# Nanobody variants against a bacterial dopa 4,5-dioxygenase family protein

The binder, a nanobody, covered a surface running from the end of a helix, through a loop and across neighbouring strands, on a bacterial protein of the dopa 4,5-dioxygenase family. This patch mixed acidic side chains, small hydrophobic ones and exposed backbone. All structures and binding outcomes were computed from models, and none was measured.

Target sequence: MSPEDIREYHAHIYYDAETQRAAAELRAALAERFDVALGRWRDEPVGPHPKAMYQVAFTPELFAEFVPWLMLNRRGLTILVHPDTGQDVPDHEDHPLWLGEKLDLDIEKLRAFARA

Starting nanobody: QVQLQESGGGSVQPGGSLTLSCAASGYTDSNYAMGWFRQAPGKENEGVAAITAKGSYTTYADSVKGRFTISRDNAKDTVYLRMNSLKPEDTAIYYCASGWGIVLSTDSAAYWGQGTQVTVSS

Here is the predicted structure of the unmutated complex.
Amino acid sequence: MSPEDIREYHAHIYYDAETQRAAAELRAALAERFDVALGRWRDEPVGPHPKAMYQVAFTPELFAEFVPWLMLNRRGLTILVHPDTGQDVPDHEDHPLWLGEKLDLDIEKLRAFARA
Amino acid sequence: QVQLQESGGGSVQPGGSLTLSCAASGYTDSNYAMGWFRQAPGKENEGVAAITAKGSYTTYADSVKGRFTISRDNAKDTVYLRMNSLKPEDTAIYYCASGWGIVLSTDSAAYWGQGTQVTVSS
């Protein structure tokens, strides 16, 4: 697998009731600064994600600017960054980049979806 | 609720031009990518063009590069597809789509318009 095969990246910004304001401030700041696609607020765990989060999709061209900006501006939030290679299980299990605390993803939910 | 409305379809002769429009409504608190897909009779859905939320990145299917241009006017929440040098093979129903990814596919698009017919007849 080559980095050239990566069409986009996803960042998942995790939060809870106590950090929702920080997540909202981060969301507004990154949307103002970068040409990214914002997913909906997911206030309950969905898919492999064990906590509330929202997704940010971005191009490979933005990686070198956006990811360091997240490192510096994440406001203490945990962020998962992964490529979209078209294979959900490896993308989350083998190719994650964690900023902050690594969370336990429910990979078996992804495996079950892939078999169906 | 998010709604997408296409307009601008019609019939033209080969070599002609059309501009499709897609007006979006119902978005709150999101940046979203927009794109155009098409489906010819008896064929699978094909991605045509996509544009990022602020318009800084666009993609095109190889079959339309140099002939089609995607653009957006965010003050109007509208995306355009200007189609030049149209060929009979461009005949299809064209669908506007949006979603939370950058590269839109039929699997990753969250919202779809009802489609607008483009017919290029010789």
């Amino acid at each position: 697998m080559s980095p050239e095969d990566i069409r986009e990246y996803h960042a998942h910004i995790y939060y809870d009731a106590e950090t929702q304001r920080a997540a909202a401030e981060l969301r507004a700041a990154l949307a103002e600064r970068f040409d990214v696609a914002l997913g909906r607020w997911r206030d309950e765990p969905v898919g492999p994600h064990p906590k509330a989060m929202y997704q940010v999709a971005f191009t490979p061209e933005l990686f070198a600017e956006f990811v360091p900006w997240l490192m510096l501006n994440r406001r203490g939030l945990t962020i998962l960054v992964h490529p979209d290679t078209g294979q959900d299980v490896p993308d989350h299990e083998d190719h994650p980049l964690w900023l902050g605390e690594k969370l336990d993803l429910d990979i078996e939910k992804l495996r079950a979806f892939a078999r169906a | 609720q998010v709604q997408l409305q296409e307009s601008g379809g019609g019939s033209v002769q080969p070599g002609g031009s059309l501009t499709l429009s897609c007006a979006a409504s119902g978005y709150t608190d999101s940046n979203y990518a927009m794109g155009w897909f098409r489906q010819a009779p008896g064929k699978e859905n094909e991605g045509v063009a996509a544009i990022t939320a602020k318009g800084s990145y666009t993609t095109y299917a190889d079959s339309v590069k140099g002939r089609f241009t995607i653009s957006r006017d965010n003050a109007k929440d509208t995306v355009y597809l200007r189609m030049n040098s149209l060929k009979p093979e461009d005949t299809a129903i064209y669908y506007c789509a949006s979603g939370w990814g950058i590269v839109l596919s039929t699997d990753s698009a969250a919202y779809w318009g009802q489609g607008t017919q483009v017919t290029v007849s010789s």

Residues were numbered sequentially along each chain, without an antibody numbering scheme. Every substitution was in the binder, and each variant was built on and compared with the template, the best design up to that point.

At the start, the binder's CDR1 loop touched target Arg27 and Leu38, and CDR2 gathered around target Asp35. CDR3 stretched from target Arg7 and Glu8 to Arg40.

## 1. p.Gly99Val + p.Val103Asn + p.Ala110Gly

In this binder, p.Gly99Val + p.Val103Asn + p.Ala110Gly was predicted to boost binding. In CDR3, Val103 had rested against target Arg7. Asn103 kept the backbone hydrogen bond to target Glu8 and added hydrogen bonds to Glu8 and Asp84, as suits an amide among carboxylates. Val99 brushed target Ala37 and Leu38, where glycine had made no lasting contact, and position 110 stayed off the target. CDR1 lost its bonds to target Arg27 and Leu38, while its Ala33 settled against target Ala37.

No single substitution could be credited, and all three entered the template.

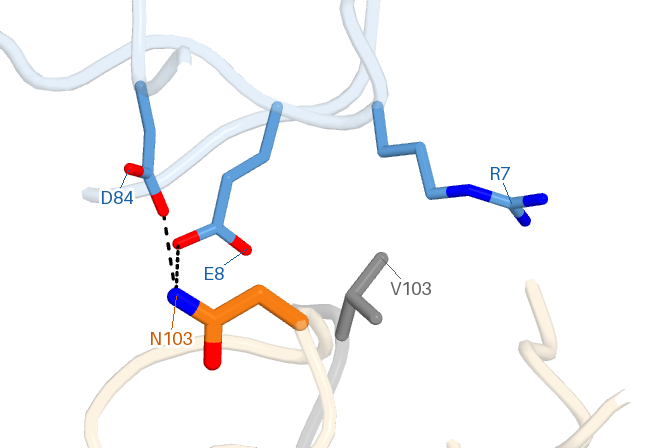
Binder p.Val103Asn beside target Arg7, Glu8 and Asp84, with the old side chain gray, the new one orange and target residues blue. Each close-up shows one of several predicted models, with close polar atoms joined by dashes; the text follows the consensus of the predictions, so the two can differ.

## 2. p.Gly55Leu

The p.Gly55Leu variant's predicted affinity sank far below the template's. Leu55 kept the CDR2 glycine's backbone hydrogen bond to target Asp35. However, binder Lys54 lost its bond to the backbone of target Glu32, and binder Tyr57 left target Glu61 and Leu62. Glycine can adopt backbone angles that strain other residues, so leucine may have distorted the turn. The template was kept.

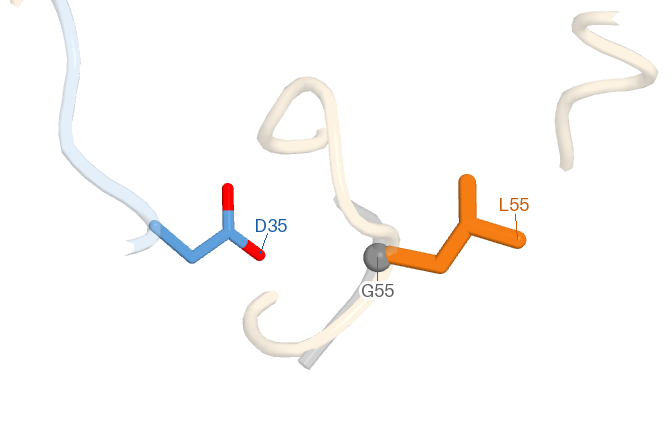
Binder p.Gly55Leu beside target Asp35.

## 3. p.Lys54Ala + p.Tyr57His + p.Val99Tyr

With p.Lys54Ala + p.Tyr57His + p.Val99Tyr, predicted binding was far looser than the template's, and no reliable complex was modelled. Binder Lys54 had hydrogen-bonded to the backbone of target Ala31 and Glu32, at a helix end where exposed carbonyls welcome a positive charge. Binder Tyr57 had lain against target Asp35, Thr59, Glu61 and Leu62. Alanine removed the amine, histidine offered a smaller ring, and tyrosine added bulk at 99. Any of these could have contributed, and none was retained.

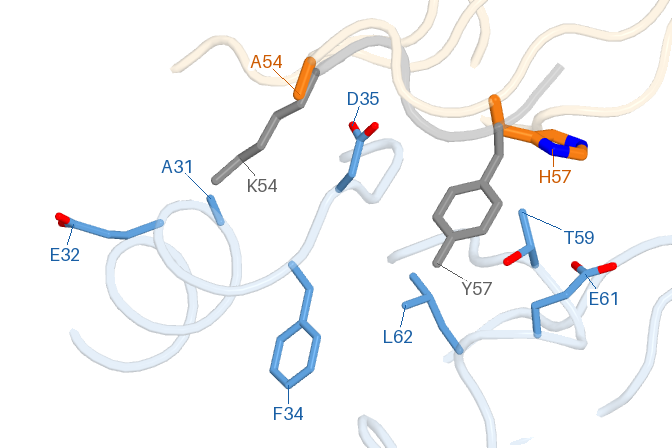
Binder p.Tyr57His + p.Lys54Ala with target Ala31, Glu32, Asp35, Thr59, Glu61 and Leu62.

## 4. p.Ala33Val + p.Gly55Asp

If tested, p.Ala33Val + p.Gly55Asp would be expected to come out far behind the template. The variant had no dependable placement on the target. Valine may have crowded the contact between binder Ala33 and target Ala37, while aspartate replaced the turn's glycine and brought negative charge near target Asp35. The effects could not be separated, and the pair was dropped.

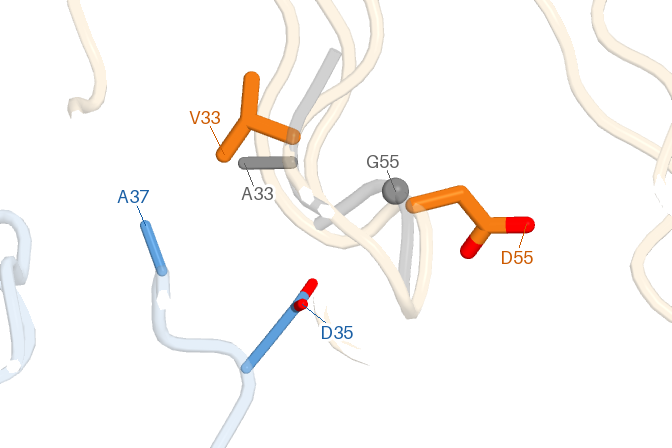
Binder p.Ala33Val + p.Gly55Asp beside target Asp35 and Ala37.

## 5. p.Ala33Val + p.Tyr57Leu + p.Gly101Asn

Introducing p.Ala33Val + p.Tyr57Leu + p.Gly101Asn sharply reduced predicted binding and left the binding geometry uncertain. Valine again enlarged the residue facing target Ala37, and leucine removed the broad ring of binder Tyr57. Asparagine added a side chain in CDR3 where Gly101 had grazed target Glu8, Ala37 and Ala57. Crowding and lost packing were both plausible, and the template stood.

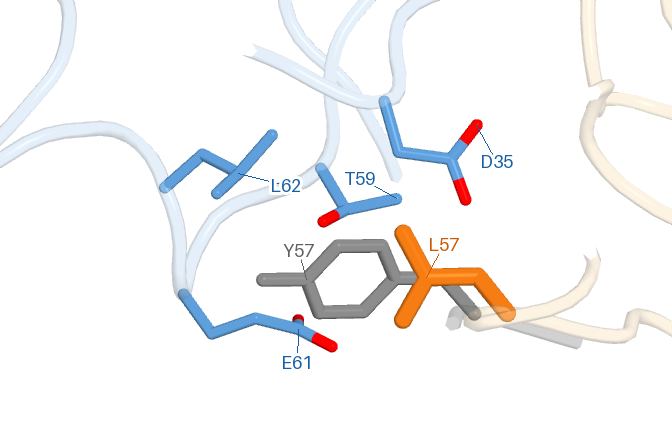
Binder p.Tyr57Leu among target Asp35, Thr59, Glu61 and Leu62.

## 6. p.Ser56Pro + p.Gly101Arg

For p.Ser56Pro + p.Gly101Arg, computed affinity fell far below the template's, with no trustworthy bound structure. Binder Ser56 had held target Asp35 through backbone and side chain alike, whereas proline has neither an amide hydrogen nor a hydroxyl to offer a carboxylate. Arginine at 101 could in principle pair with target Glu8, but may have been too large for the site. Neither substitution was kept.

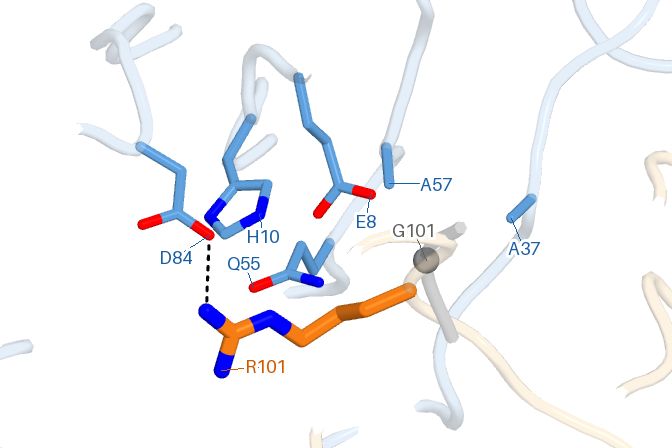
Binder p.Gly101Arg with target Glu8, His10, Ala37, Gln55, Ala57 and Asp84.

## 7. p.Trp100Pro + p.Gly101Ser

The p.Trp100Pro + p.Gly101Ser variant was predicted to bind more tightly than the template. Binder Trp100 had leaned on target Gly39 and Arg40, whereas Pro100 made a backbone hydrogen bond to target Gln55. Ser101 kept glycine's light contacts and also reached target His10 and Gln55. Binder Asn103 lost a hydrogen bond and its packing with target Glu8.

Proline may have stiffened CDR3 in a useful shape, with serine small enough to fit beside it, although neither was examined alone. This variant became the template.

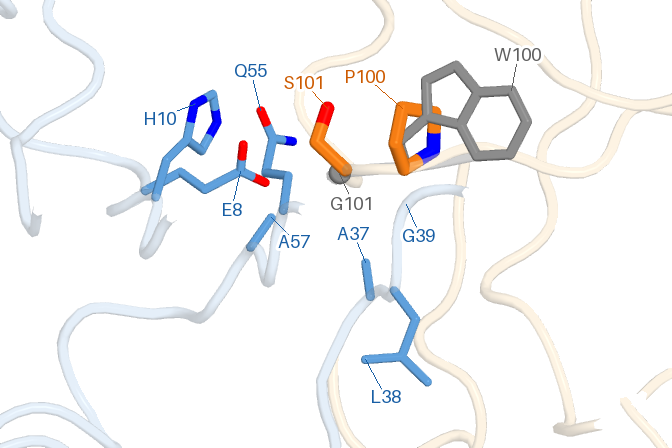
Binder p.Trp100Pro + p.Gly101Ser with target Glu8, His10, Ala37, Gly39, Gln55 and Ala57.

## 8. p.Ser101His

In an assay, p.Ser101His would be expected to trail the template. Histidine still skimmed target Glu8, Ala37 and Ala57, but no longer His10 or Gln55. Binder Ile102 gained packing on target Thr59, while binder Tyr57 lost target Glu61. The ring apparently sat less well than serine and shifted its surroundings. Ser101 was retained.

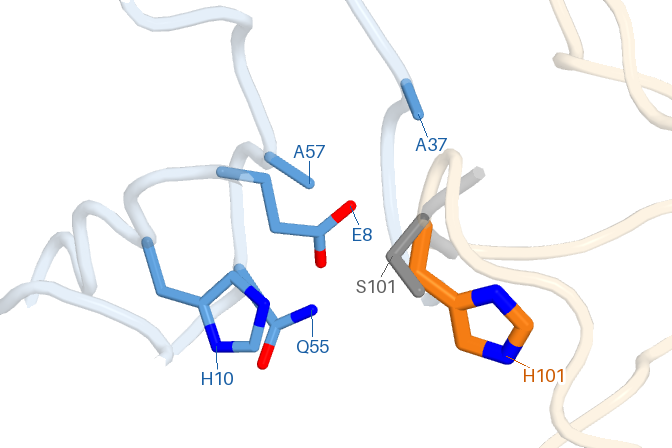
Binder p.Ser101His with target Glu8, His10, Ala37, Gln55 and Ala57.

## 9. p.Asp29Gln + p.Ala33Thr + p.Ser101Tyr

In this binder, p.Asp29Gln + p.Ala33Thr + p.Ser101Tyr greatly reduced modelled binding. Position 29 had no stable contact before or after, and Thr33 lost alanine's packing on target Ala37. Tyr101 pressed against target Glu8, Val36, Ala37 and the stretch from Ala57 to Thr59, and hydrogen-bonded to the backbone of Asp35 and Thr59. Meanwhile, binder Pro100 lost its bond to target Gln55.

The tyrosine may have won its contacts by displacing CDR3, though Thr33 could also have been responsible. The variant was discarded.

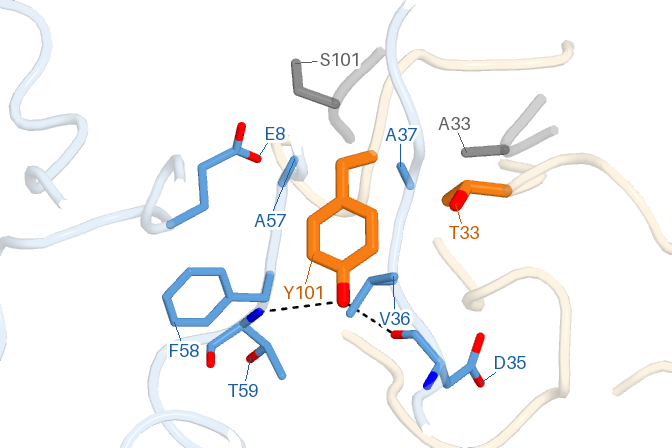
Binder p.Ser101Tyr + p.Ala33Thr with target Glu8, Asp35, Val36, Ala37, Ala57, Phe58 and Thr59.

## 10. p.Ala33Tyr + p.Thr52Lys

The p.Ala33Tyr + p.Thr52Lys variant's predicted affinity dropped far below the template's, and its docking was unresolved. Binder Ala33 had touched target Ala37, and binder Thr52 had hydrogen-bonded to and packed against target Asp35. Although lysine complemented that charge, both replacements were much larger and may not have fitted against the target loop. The template was unchanged.

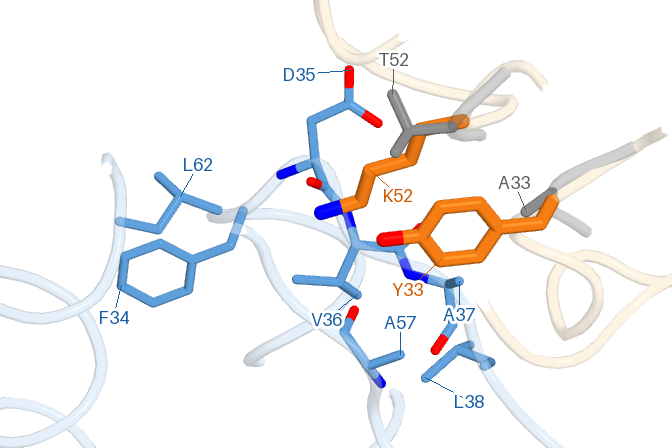
Binder p.Thr52Lys + p.Ala33Tyr, laid onto the template's pose, near target Phe34 to Leu38, Ala57 and Leu62.

## 11. p.Asn103Tyr

With p.Asn103Tyr, predicted binding was looser than the template's. Tyrosine exchanged asparagine's hydrogen bond to target Asp84 for packing on target Arg7 and Glu8. Elsewhere, binder Asp29 regained its salt bridge to target Arg27, and binder Tyr32 and Lys54 met target Leu38 and Phe34, respectively. Binder Tyr57 lost target Asp35. The added contacts did not compensate, suggesting that this acidic corner preferred a compact polar group. Asn103 stayed.

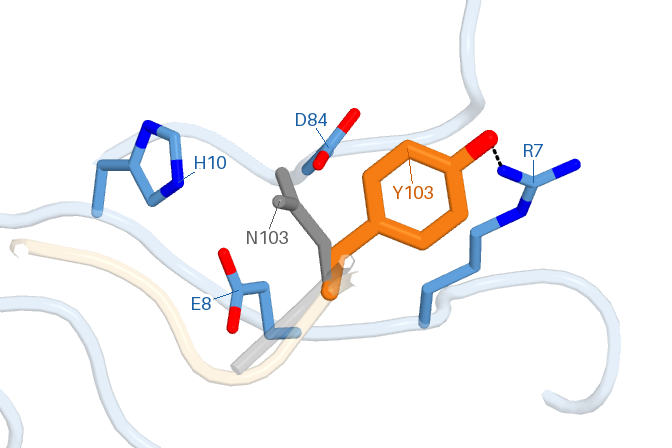
Binder p.Asn103Tyr with target Arg7, Glu8, His10 and Asp84.

## 12. p.Gly55Tyr

If tested, p.Gly55Tyr should finish far behind the template, according to the prediction. No credible complex emerged, so the fate of the backbone bond to target Asp35 was unknown. Together with the leucine and aspartate variants, this suggested that the turn needed glycine's flexibility or small size. Gly55 was kept.

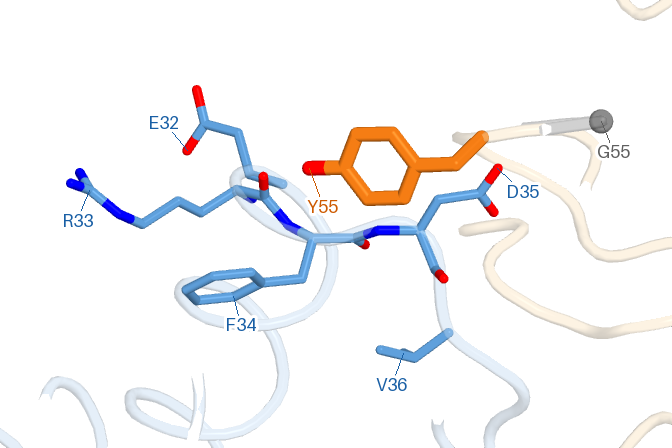
Binder p.Gly55Tyr, laid onto the template's pose, beside target Glu32 to Val36.

## 13. p.Thr52Ser + p.Val99Glu

Introducing p.Thr52Ser + p.Val99Glu was computed to reduce binding steeply, without a settled binding mode. Serine preserved the hydroxyl that binder Thr52 had offered target Asp35, losing only a methyl group. Glutamate placed a charge where binder Val99 had brushed the hydrophobic target residues Ala37 and Leu38. That seemed the likelier liability, but it was not isolated. Both were set aside.

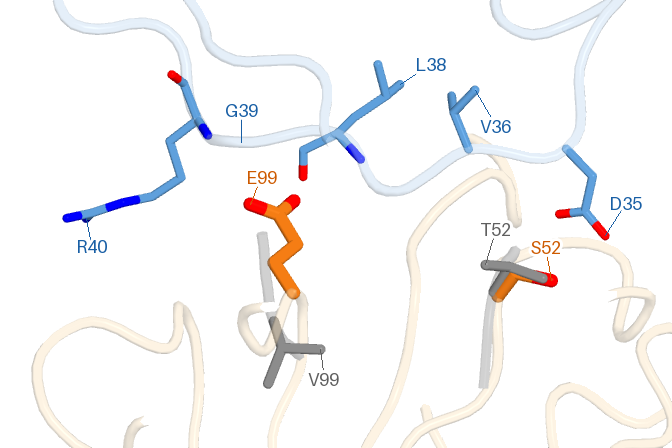
Binder p.Thr52Ser + p.Val99Glu, laid onto the template's pose, with target Asp35, Val36, Leu38, Gly39 and Arg40.

## 14. p.Ser101Arg + p.Ile102His

The p.Ser101Arg + p.Ile102His variant's expected affinity lay far below the template's, and the binder could not be placed with confidence. Arginine again put a long side chain into the shallow-contact position that serine had occupied. Histidine replaced the aliphatic binder Ile102, whose backbone had hydrogen-bonded to target Glu8. The result fitted a size limit at 101, although histidine may have contributed. Neither was carried forward.

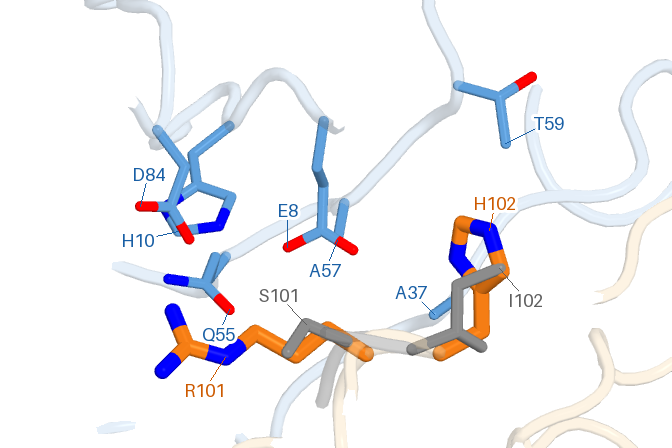
Binder p.Ser101Arg + p.Ile102His with target Glu8, His10, Ala37, Gln55, Ala57, Thr59 and Asp84.

## 15. p.Ser30Leu

With p.Ser30Leu, predicted binding was about the same as the template's. Neither serine nor leucine at this CDR1 position made lasting contact with the target, so the added hydrophobic surface apparently had nothing to pack against. The template kept Ser30.

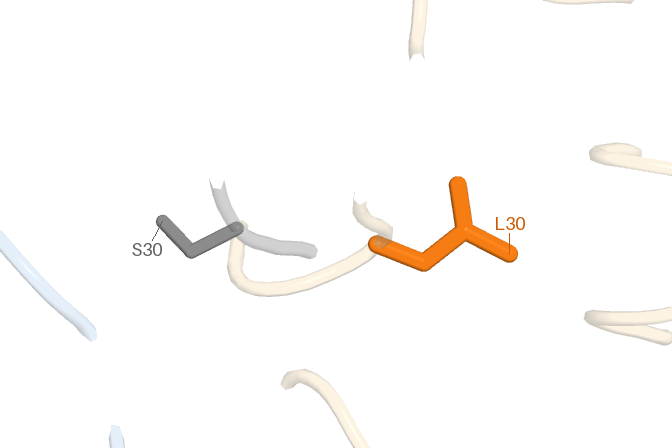
Binder p.Ser30Leu, with the old binder laid onto the new pose and no target residue close enough to be drawn.

## 16. p.Ala53Pro

If tested, p.Ala53Pro would be expected to come out ahead of the template. Binder Ala53 had made backbone hydrogen bonds with target Asp35 and Val36. Proline gave these up and packed against Val36, while binder Ser101 gained a hydrogen bond to target Glu8. The ring may have fixed the CDR2 turn in its bound shape and supplied a nonpolar contact, outweighing the lost bonds. Pro53 entered the template.

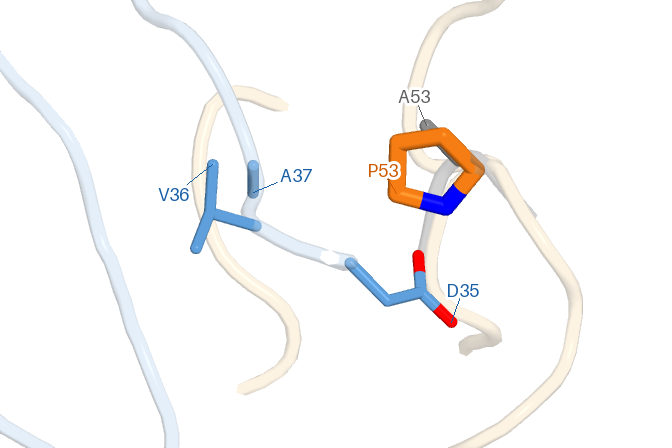
Binder p.Ala53Pro beside target Asp35, Val36 and Ala37.

## 17. p.Thr52Ala + p.Ile102Leu

In this binder, p.Thr52Ala + p.Ile102Leu left predicted binding essentially unaltered. Ala52 lost threonine's hydrogen bond to target Asp35 and only grazed that residue. Leu102 made a backbone hydrogen bond to target Glu8, where isoleucine had lightly touched Glu8 and Thr59, but binder Ser101 lost its own bond to Glu8. Either both substitutions were mild or their effects cancelled. The template was retained.

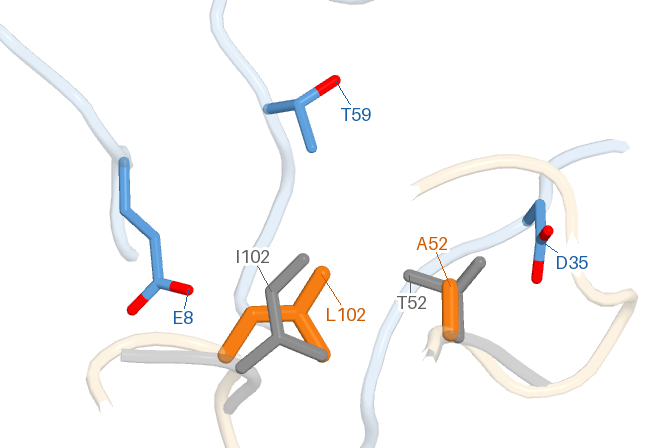
Binder p.Ile102Leu + p.Thr52Ala with target Glu8, Asp35 and Thr59.

## The resulting design

The best design was variant 16, carrying p.Ala53Pro + p.Gly99Val + p.Trp100Pro + p.Gly101Ser + p.Val103Asn + p.Ala110Gly. It was predicted to bind far better than the starting nanobody, and its interface was modelled with confidence.

Final nanobody: QVQLQESGGGSVQPGGSLTLSCAASGYTDSNYAMGWFRQAPGKENEGVAAITPKGSYTTYADSVKGRFTISRDNAKDTVYLRMNSLKPEDTAIYYCASVPSINLSTDSAGYWGQGTQVTVSS

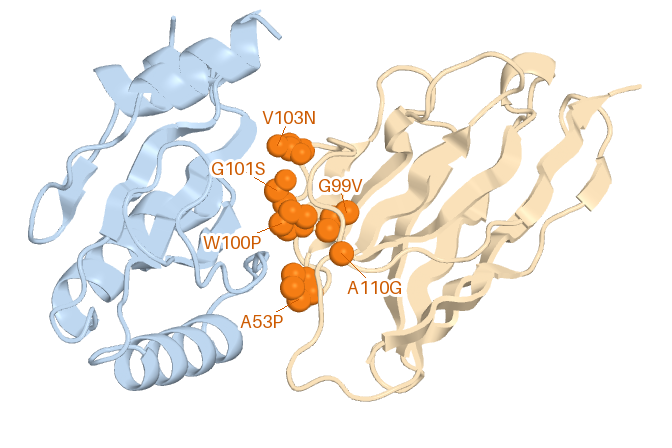
The whole final complex, with the target pale blue, the binder pale orange and side chains that differ from the start as orange spheres.

## What the predictions favored

The interface centred on target Asp35, held by the backbone of binder residues 54 to 56 and the hydroxyls of Thr52 and Ser56. The predictions favored proline at binder position 53, against target Val36, and glycine at 55. Binder Lys54 reached the helix end and Tyr57 covered target Thr59, Glu61 and Leu62, although neither was varied alone. Position 52 tolerated alanine when paired with Leu102, and every variant that enlarged binder Ala33, opposite target Ala37, fared poorly.

In CDR3, the predictions favored compact polar residues facing acids: Ser101 toward target Glu8 and Asn103 toward target Asp84. These were accompanied by a modest hydrophobic residue at 99, proline at 100 and an aliphatic residue at 102.

The models argued against replacing binder Gly55, adding bulk at 101 and putting tyrosine at 103. Less directly, they disfavored larger residues at 33 and 52, proline at 56, and charge or bulk at 99. Small, well-fitted side chains and constrained loops generally gave better predicted binding than large side chains with more contacts.